Side-chain replacements in an antibody Fv designed against a tail assembly protein

The starting design was an antibody Fv of 238 residues, modelled with loops from both chains resting on a largely helical face of a tail assembly protein. Nothing was measured in a laboratory: the structures, and the effect assigned to each change, were computed predictions.

Target sequence: MTDNNQLIVIQQDMRALHYCSRGVREWFRLHELDYGKFLQEGIPAETLLATGDAMAQAVVEVARGRIK

Starting design: VH: QVQLLESGGKLVKPGGSLRLSCAASGFNSDDDDMIWIRQAPGKGLEWISYIDPIGSLKIYADSLMGRFTISRDNAKNSLYLQMNSLRTEDTAVYYCARANPTVKKEGKVIIVIDHWGQGTLVTVSS VL: DIVMTQSPLSLPVTPGEPASISCRSSQSVPDLFGFTFLEWYLQKPGQSPQLLIYLVSNRASGVPDRFSGSGSGTDFTLKISRVEAEDAGVYYCMQIREDKYTFGGGTKVEIK

Predicted structure:
């Protein structure tokens, strides 16, 4: 649980949606996002949402449910 | 020069265990997905297992029923396959392979299986 | 439980003639991101496999333009417009879905 208003999306959130990691990795490249850093540290939900992509919103919703 | 070299293949009895190693050289393997693939004598290719660059995601072929474990040691540029409860149908040449970005003319980075080792033979026979 | 079915199993071809290899998936190949991770590999005698085609129709670096891939959904084709002696070997299709890799059974191309 974070109390500083920062939501971090992690690999577990992608797996909950059954996203193929190779597809996620290519999607990161298409949106100029750092997949290696994502694996190590996760990625801010704000950064994913800035892509405007429906798949990003879906995984952010999973992350919100994980931490409430 | 990029090289993948498998080792540890030998004759083992059914029910036995064996650990295969794959030594990587000529590149830093900790950015790459790594894969084990096998080929039984005279047969086709069969995927065994996948591991992501940091080992946070490990996936196995369903047919293995939890008998094999993939791991990596990035400090040693090495990939491993622990094989337990071996059966005669596990007899095969085992390849390690990397799934590495390949830059294309359009500037896109595409992840493909770009390098395969030469393979190591595992024979499971009584 | 994905099955990749290749046909034919064996394909004798006269040099200079076209060849066509079929690959059928038991399930639709495109993933939730819209990527169709369908690839073709060639294993020449005594060698490890090598990549020919990725994402259905893109040739890998160094692959001659006589090789082309096509298809969608569950049905995919590799074509060789004019077969050469060096094209002999076993061709495999492969798909990636939910990080599981599935190879077809292979098609042996023999040069007559």
């Amino acid at each position: 649980m974070t109390d500083n208003n920062q939501l971090i999306v992690i690999q577990q959130d992608m797996r909950a949606l059954h996203y193929c990691s190779r597809g996620v990795r290519e999607w990161f490249r298409l949106h100029e996002l750092d997949y290696g850093k994502f694996l190590q540290e996760g990625i801010p939900a704000e950064t994913l949402l800035a892509t405007g992509d429906a798949m990003a919103q879906a995984v952010v919703e999973v992350a919100r449910g994980r931490i409430k | 020069q990029v090289q993948l070299l498998e080792s540890g293949g030998k004759l083992v009895k059914p029910g036995g265990s064996l650990r295969l190693s794959c030594a990587a050289s000529g590149f830093n393997s900790d950015d790459d997905d790594m894969i084990w693939i096998r080929q039984a004598p005279g047969k086709g290719l069969e995927w065994i297992s996948y591991i992501d660059p940091i080992g946070s995601l490990k996936i196995y072929a369903d047919s293995l029923m939890g008998r094999f474990t993939i791991s990596r040691d990035n400090a040693k540029n090495s990939l491993y396959l622990q094989m337990n409860s071996l059966r005669t149908e596990d007899t095969a040449v085992y390849y390690c392979a990397r799934a590495n970005p390949t830059v294309k003319k359009e500037g896109k980075v595409i992840i493909v299986i770009d390098h395969w080792g030469q393979g190591t033979l595992v024979t499971v026979s009584s | 439980d994905i099955v990749m079915t290749q046909s034919p199993l064996s394909l004798p071809v006269t040099p200079g003639e076209p060849a066509s290899i079929s690959c059928r998936s038991s399930q639709s190949v495109p993933d939730l991101f819209g990527f169709t991770f369908l690839e073709w590999y060639l294993q020449k005698p005594g060698q490890s496999p090598q990549l020919l085609i990725y994402l259905v129709s893109n040739r890998a670096s160094g692959v001659p333009d006589r090789f082309s891939g096509s298809g969608s959904g569950t049905d995919f084709t590799l074509k060789i417009s004019r077969v050469e002696a060096e094209d002999a070997g076993v061709y495999y299709c492969m798909q990636i879905r939910e990080d599981k890799y599935t190879f077809g059974g292979g098609t042996k191309v023999e040069i007559k």

Numbering runs sequentially along each chain, and residues without a heavy-chain or light-chain label belong to the target. Light-chain Phe33 lay in a hydrophobic patch formed by Tyr19, Gly23, Val24, Trp27 and Met55. Salt bridges joined heavy-chain Asp33 to Arg25, light-chain Glu39 to Arg22 and light-chain Asp99 to Arg15, while heavy-chain Pro53 and Ile54 rested on the target's Leu39.

The first step changed heavy-chain isoleucine 111 to aspartate and light-chain phenylalanine 37 to tyrosine. The isoleucine had touched Arg25 and hydrogen-bonded to Arg22 through its own backbone; the phenylalanine had lain against Arg22 and Gly23. Predicted affinity appeared higher, and this variant became the running best. The aspartate formed salt bridges with Arg25 and Arg29, and the tyrosine hydrogen-bonded to the Gly23 backbone. An acid plausibly suited this arginine cluster, although either replacement could have contributed.

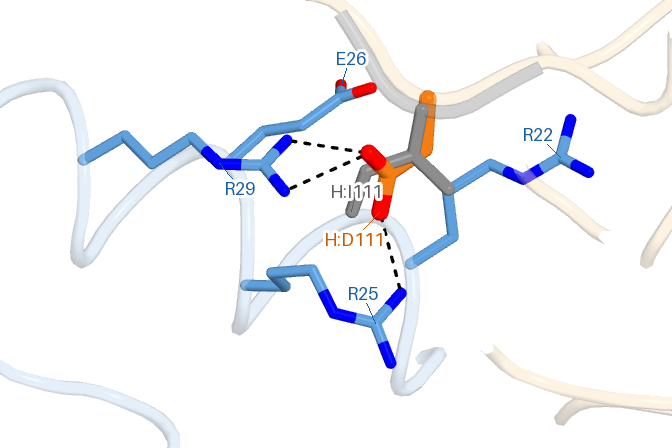
Heavy-chain isoleucine 111 (gray) to aspartate (orange), with target Arg22, Arg25, Glu26 and Arg29 (blue). Throughout, dashed lines are the polar contacts of just the one model drawn; the description keeps to bonds found in a majority of the models.

The second step changed heavy-chain alanine 99 to tryptophan, heavy-chain isoleucine 110 to valine and light-chain glutamate 98 to aspartate. The alanine had grazed Arg22, the isoleucine had lacked lasting contact, and the glutamate had touched His18. The variant was predicted to bind more tightly than the running best, and all three replacements were kept. The tryptophan lay against Arg22, the valine met Glu26, and the aspartate paired with Arg15. These gains may have outweighed losses that included the light-chain Glu39 salt bridge.

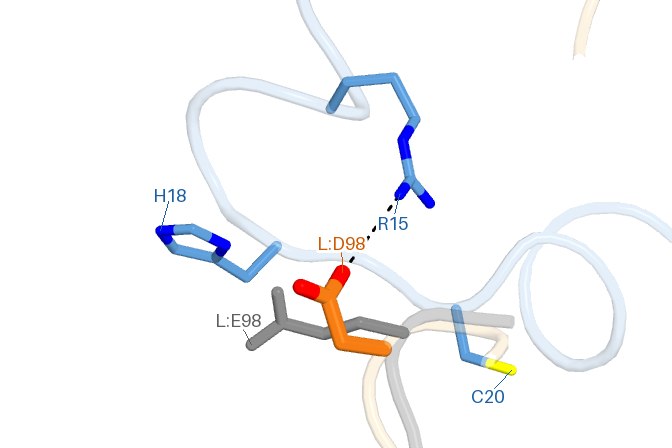
Light-chain glutamate 98 to aspartate, with target Arg15, His18 and Cys20.

The third step changed heavy-chain aspartate 111 to threonine and light-chain phenylalanine 33 to tyrosine. The aspartate had by then paired with Arg22 and Arg29, and the phenylalanine had occupied the hydrophobic patch. This was a large predicted loss for binding and was discarded. No reliable pose emerged, so lost charge and a poorly accommodated hydroxyl remained conjectures.

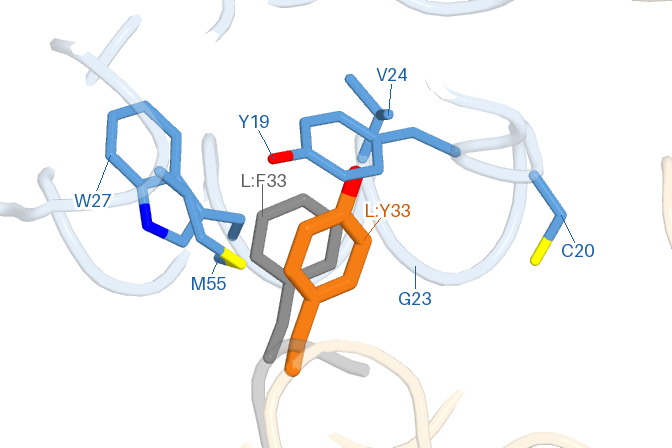
Light-chain phenylalanine 33 to tyrosine, with target Tyr19, Val24, Trp27 and Met55.

Next came heavy-chain tryptophan 99 to glutamate and light-chain aspartate 98 to glutamine, at residues that had contacted Arg22 and Arg15, respectively. Relative to the running best, computed binding was essentially unchanged, and neither was adopted. The glutamate formed a salt bridge with Arg22, while the glutamine left Arg15 for His18. Heavy-chain Asp33 and Asp111 lost their own bridges to the target's Arg22, so gains and losses perhaps cancelled.

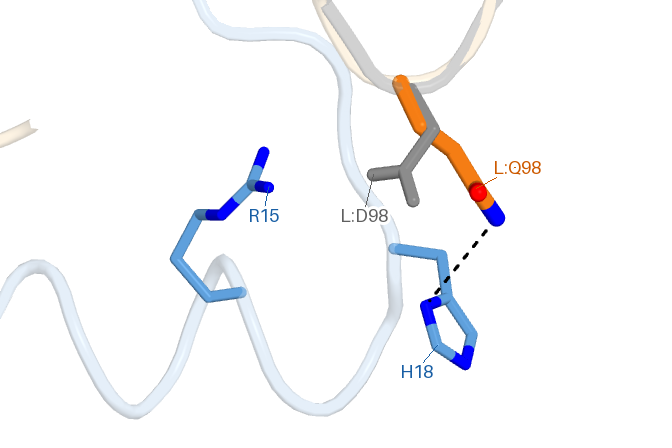
Light-chain aspartate 98 to glutamine, with target Arg15 and His18.

The fifth step changed heavy-chain aspartate 52, hydrogen-bonded to Gln11, to asparagine, and light-chain leucine 32, which had brushed His18, Tyr19 and Cys20, also to asparagine. With both applied, modelled binding was enhanced, and they were carried forward. Heavy-chain Asn52 preserved the Gln11 bond, while light-chain Asn32 touched Tyr19 and hydrogen-bonded to the Leu17 backbone. An amide may have suited this stretch of backbone better than a loosely seated leucine, although its effect was not isolated.

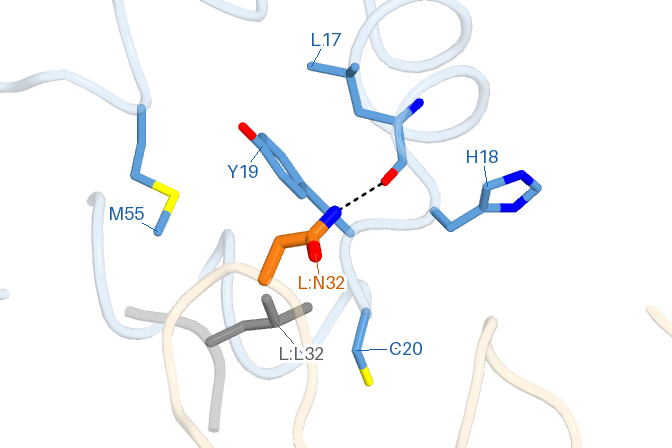
Light-chain leucine 32 to asparagine, with target Leu17, His18, Tyr19 and Cys20.

The sixth step changed light-chain phenylalanine 33, in the hydrophobic patch, to methionine, and light-chain aspartate 98, bonded to Arg15 and His18, to glutamine. The pair seemed to leave predicted affinity lower and was set aside. The methionine reached the same patch, while the glutamine merely rested on His18. Since that glutamine had appeared in a neutral step, suspicion fell on the exchange of a rigid ring for a flexible chain.

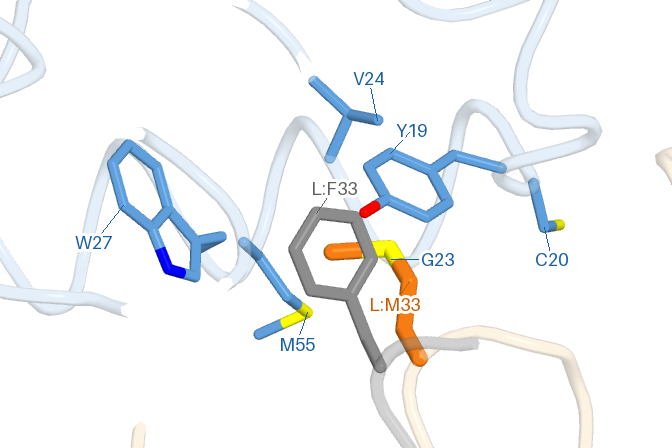
Light-chain phenylalanine 33 to methionine, with target Tyr19, Val24, Trp27 and Met55.

The seventh step changed heavy-chain tyrosine 50 to leucine and light-chain asparagine 32 to phenylalanine. The tyrosine had grazed Ser21, and the asparagine had engaged Tyr19 and the Leu17 backbone. Binding was predicted to be much looser than in the running best, which was retained. The leucine made no lasting contact, and the phenylalanine touched Tyr19 without the backbone bond. Light-chain Asp98 also lost its bond to His18, suggesting weakened polar anchoring.

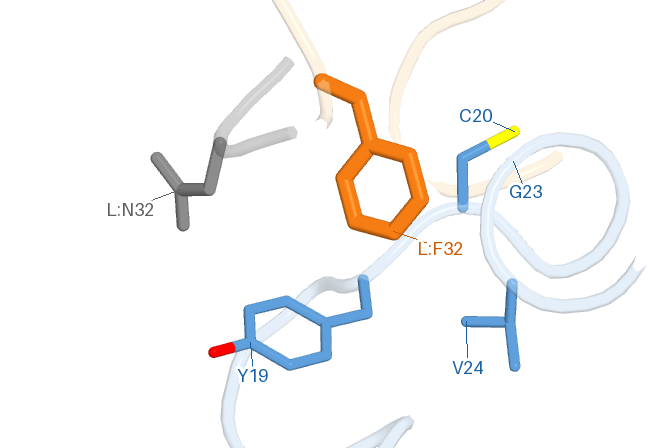
Light-chain asparagine 32 to phenylalanine, old binder overlaid on the new pose, with target Tyr19, Cys20, Gly23 and Val24.

The eighth step changed both heavy-chain aspartate 111 and light-chain aspartate 99 to serine. The former had paired with Arg22, Arg25 and Arg29, and the latter had paired with Arg15 and hydrogen-bonded to Ser21. The combination was a severe loss for computed binding and was dropped. In a different pose, heavy-chain Ser111 touched Cys20 and light-chain Ser99 bonded to the Arg15 backbone. Removing both charges probably released the hold on the arginines.

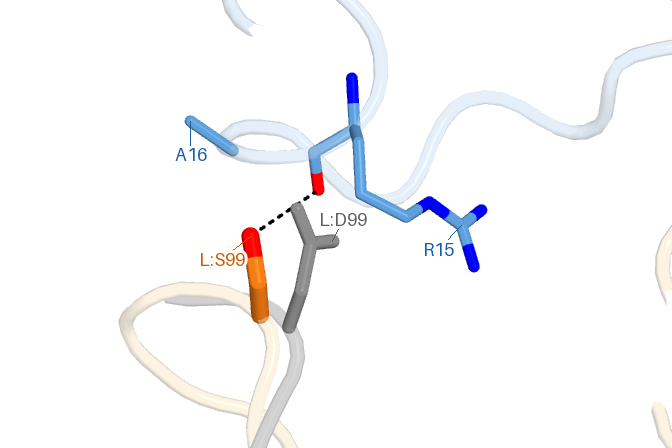
Light-chain aspartate 99 to serine, old binder overlaid on the new pose, with target Arg15 and Ala16.

There followed light-chain phenylalanine 33 to isoleucine and light-chain aspartate 98 to glutamate. The ring had sat in the hydrophobic patch, and the acid had engaged Arg15 and His18. Relative to the running best, predicted binding deteriorated, and neither was kept. The isoleucine retained the ring's neighbours, and the glutamate held His18 but not Arg15. A smaller hydrophobic surface or the missing salt bridge could have been responsible.

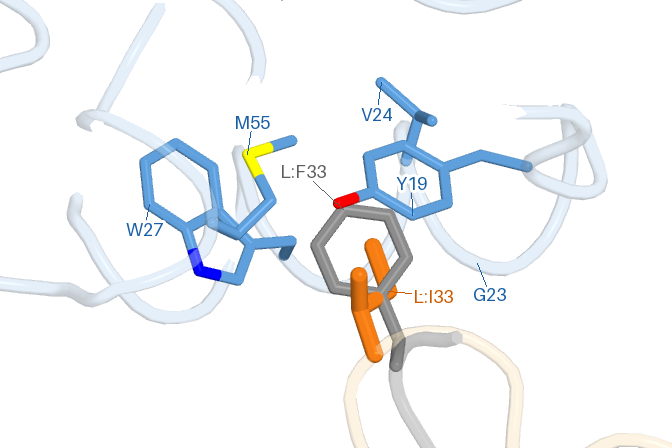
Light-chain phenylalanine 33 to isoleucine, with target Tyr19, Val24, Trp27 and Met55.

The tenth step changed heavy-chain leucine 57 to isoleucine and light-chain tyrosine 37 to arginine. The leucine had touched Gln11 and Arg15; the tyrosine had lain against Cys20 and Arg22 and bonded to Glu26 and the Gly23 backbone. With these applied, expected binding was sharply reduced, and the running best stood. The complex could not be placed with confidence, although repulsion between the new arginine and Arg22 was a plausible cause.

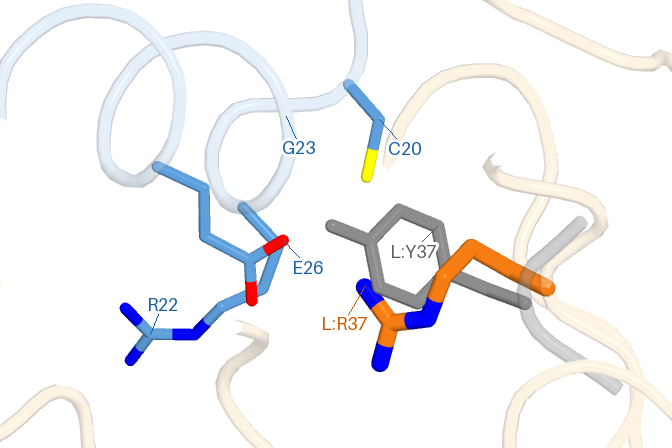
Light-chain tyrosine 37 to arginine, variant overlaid on the earlier pose, with target Cys20, Arg22, Gly23 and Glu26.

The eleventh step changed heavy-chain isoleucine 59, which had brushed Arg15, to leucine, and light-chain aspartate 99, bonded to Arg15 and Ser21, to glutamate. Predicted affinity appeared far lower, and both were rejected. The leucine settled against Arg15, while the glutamate kept the Ser21 hydrogen bonds but lost the salt bridge. The longer acid may have carried its charge out of position.

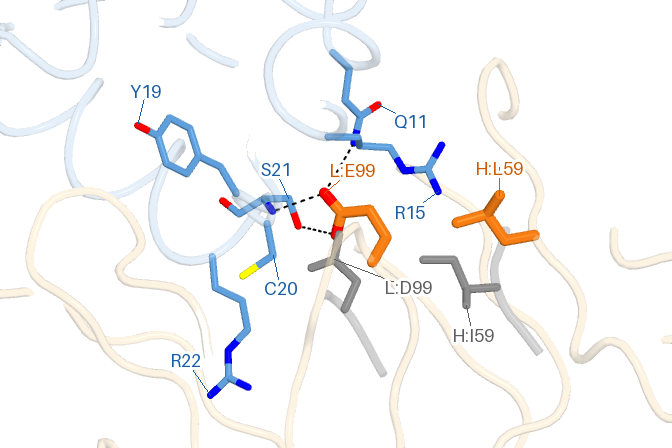
Light-chain aspartate 99 to glutamate and heavy-chain isoleucine 59 to leucine, with target Arg15, Cys20 and Ser21.

The twelfth step changed heavy-chain aspartate 111, in the arginine cluster, to threonine, and light-chain phenylalanine 33, in the hydrophobic patch, to leucine. The variant was modelled as a far looser binder than the running best and was abandoned. It docked differently, with the threonine bonded to the backbone of His18 and Cys20 and the leucine on Ala58, presumably because two anchors had been weakened together.

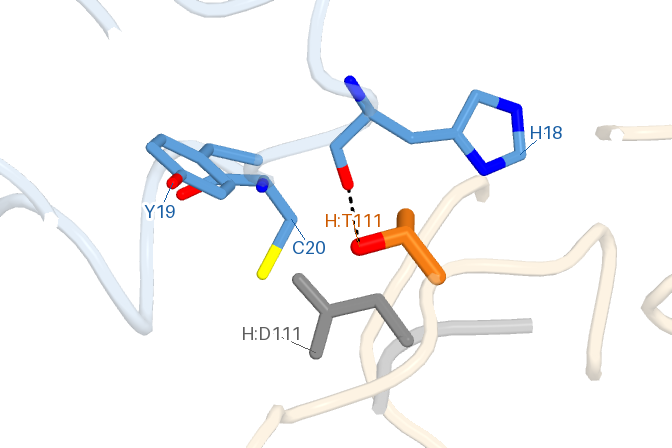
Heavy-chain aspartate 111 to threonine, old binder overlaid on the new pose, with target His18, Tyr19 and Cys20.

Next came heavy-chain isoleucine 113 to leucine and light-chain phenylalanine 35 to arginine. The isoleucine had made no lasting contact, and the phenylalanine had rested on Gly23 and Glu26. This was a predicted gain for binding, and the pair entered the running best. The leucine likewise lacked a partner, whereas the arginine formed a salt bridge with Glu26. That charge pairing was the likelier explanation, though it was not tested alone.

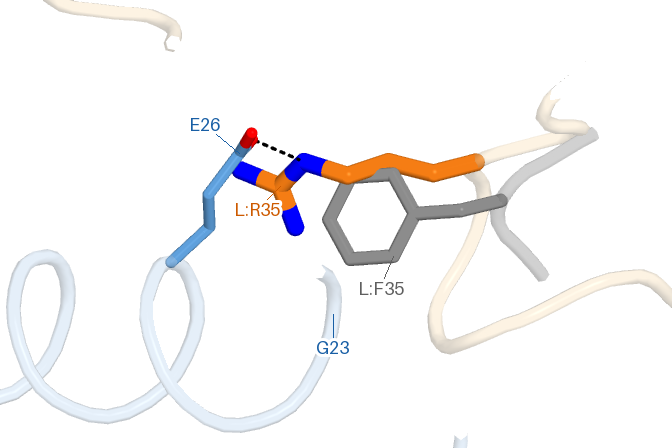
Light-chain phenylalanine 35 to arginine, with target Gly23 and Glu26.

The fourteenth step changed heavy-chain aspartate 30 to serine and heavy-chain asparagine 100 to isoleucine, neither of which had consistently touched the target. Computed binding stayed about level with the running best, which was retained. The new side chains also lacked stable contacts, which probably explained the indifference, despite some reshuffling of nearby salt bridges.

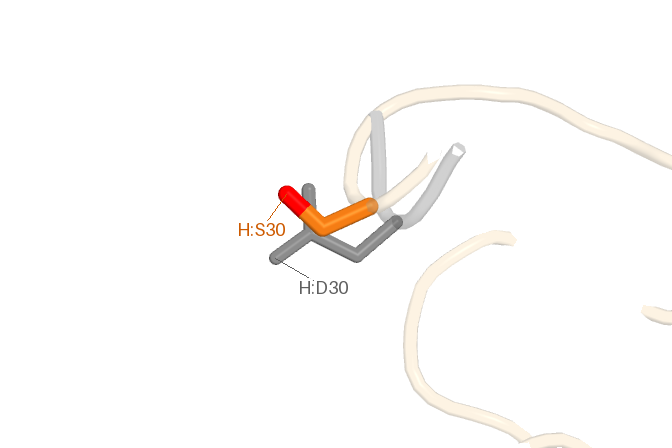
Heavy-chain aspartate 30 to serine, with no target residue near enough to draw.

The fifteenth step changed heavy-chain aspartate 33, then paired with Arg22, to glutamate, and light-chain aspartate 98, hydrogen-bonded to His18, to threonine. With both applied, predicted binding was greatly reduced, and they were discarded. The glutamate switched to Arg25, and the threonine touched His18 without bonding. Heavy-chain Asp32 and Asp111 also lost their bridges to the target's Arg22, a disruption that a restored bridge from light-chain Glu39 apparently could not offset.

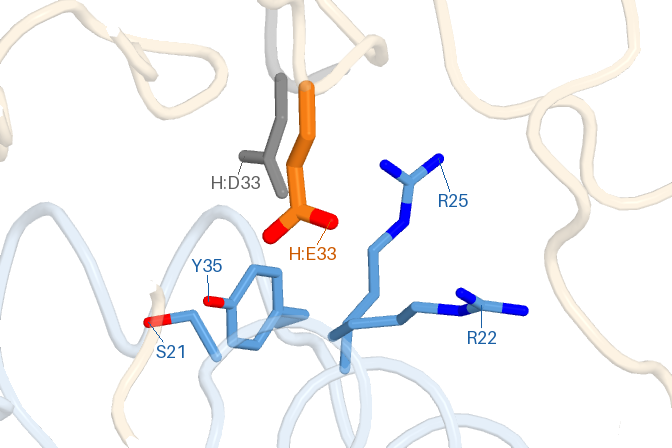
Heavy-chain aspartate 33 to glutamate, with target Ser21, Arg22, Arg25 and Tyr35.

The sixteenth step changed heavy-chain serine 56, which had grazed Gln11 and Leu39, to leucine, and light-chain phenylalanine 33, in the hydrophobic patch, to arginine. These seemed to leave modelled affinity much lower and were not kept. The pose shifted, the leucine found no partner, and the arginine retained only Met55. A charge was probably ill suited to so nonpolar a surface.

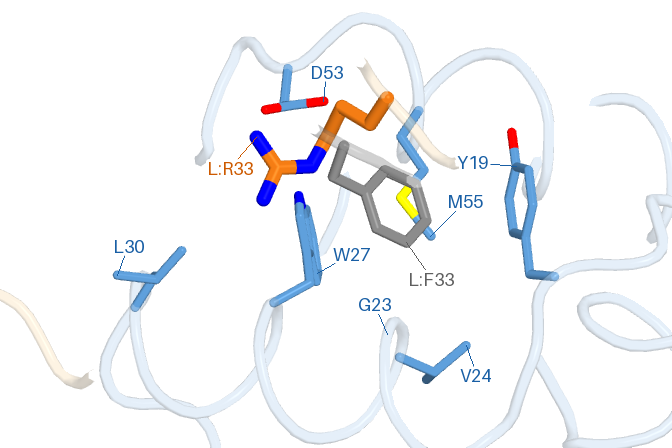
Light-chain phenylalanine 33 to arginine, with target Tyr19, Val24, Trp27 and Met55.

The seventeenth step changed heavy-chain aspartate 111, paired with Arg22 and Arg29, to tyrosine, and light-chain aspartate 98, bonded to His18, to glutamine. Binding was predicted to be far looser than in the running best, which stood. In an altered pose, the tyrosine lay on Tyr19, Cys20 and Gly23, and the glutamine scarcely reached Ala16. A bulky neutral ring seemingly could not stand in for the acid.

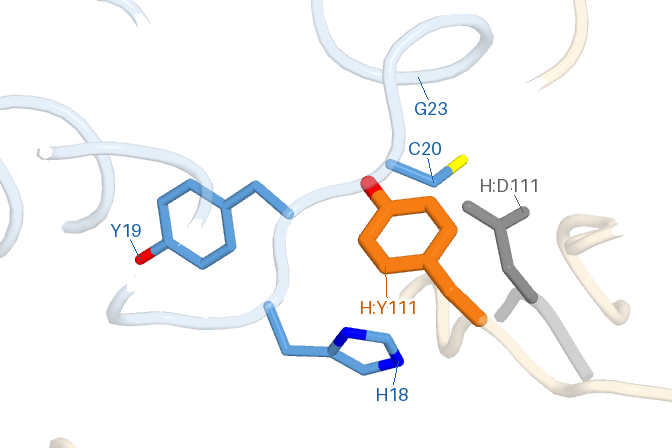
Heavy-chain aspartate 111 to tyrosine, old binder overlaid on the new pose, with target His18, Tyr19, Cys20 and Gly23.

The best design overall combined the replacements of the first, second, fifth and thirteenth steps. Its interface was confidently modelled, and its predicted binding was far better than at the start.

Final design: VH: QVQLLESGGKLVKPGGSLRLSCAASGFNSDDDDMIWIRQAPGKGLEWISYINPIGSLKIYADSLMGRFTISRDNAKNSLYLQMNSLRTEDTAVYYCARWNPTVKKEGKVVDVLDHWGQGTLVTVSS VL: DIVMTQSPLSLPVTPGEPASISCRSSQSVPDNFGRTYLEWYLQKPGQSPQLLIYLVSNRASGVPDRFSGSGSGTDFTLKISRVEAEDAGVYYCMQIRDDKYTFGGGTKVEIK

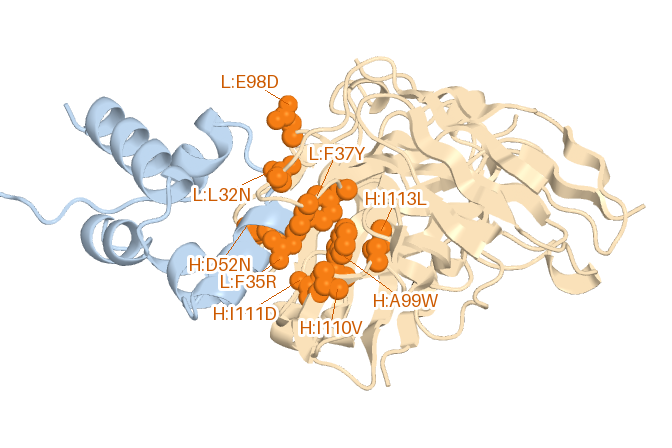
The final complex, with the target pale blue, the binder pale orange and side chains differing from the start as orange spheres.

Overall, the predictions favored short acids facing the target's arginines: heavy-chain Asp32, Asp33 and Asp111 at the cluster of target Arg22, Arg25 and Arg29, and light-chain Asp99 at Arg15 and Ser21. They also favored light-chain Phe33 in the hydrophobic patch, hydrogen bonds to the target backbone from light-chain Asn32 and Tyr37, light-chain Asp98 beside His18, and light-chain Arg35 opposite Glu26. Heavy-chain Pro53, Ile54, Leu57 and Trp99 supplied further packing.

The predictions disfavored neutral residues at heavy-chain 111, longer acids at heavy-chain 33 or light-chain 99, arginine at light-chain 37, and every substitute tried for light-chain Phe33. Because replacements always came in combination, these preferences remained inferences, best supported where they recurred: an aspartate among the arginines and a phenylalanine in the hydrophobic patch.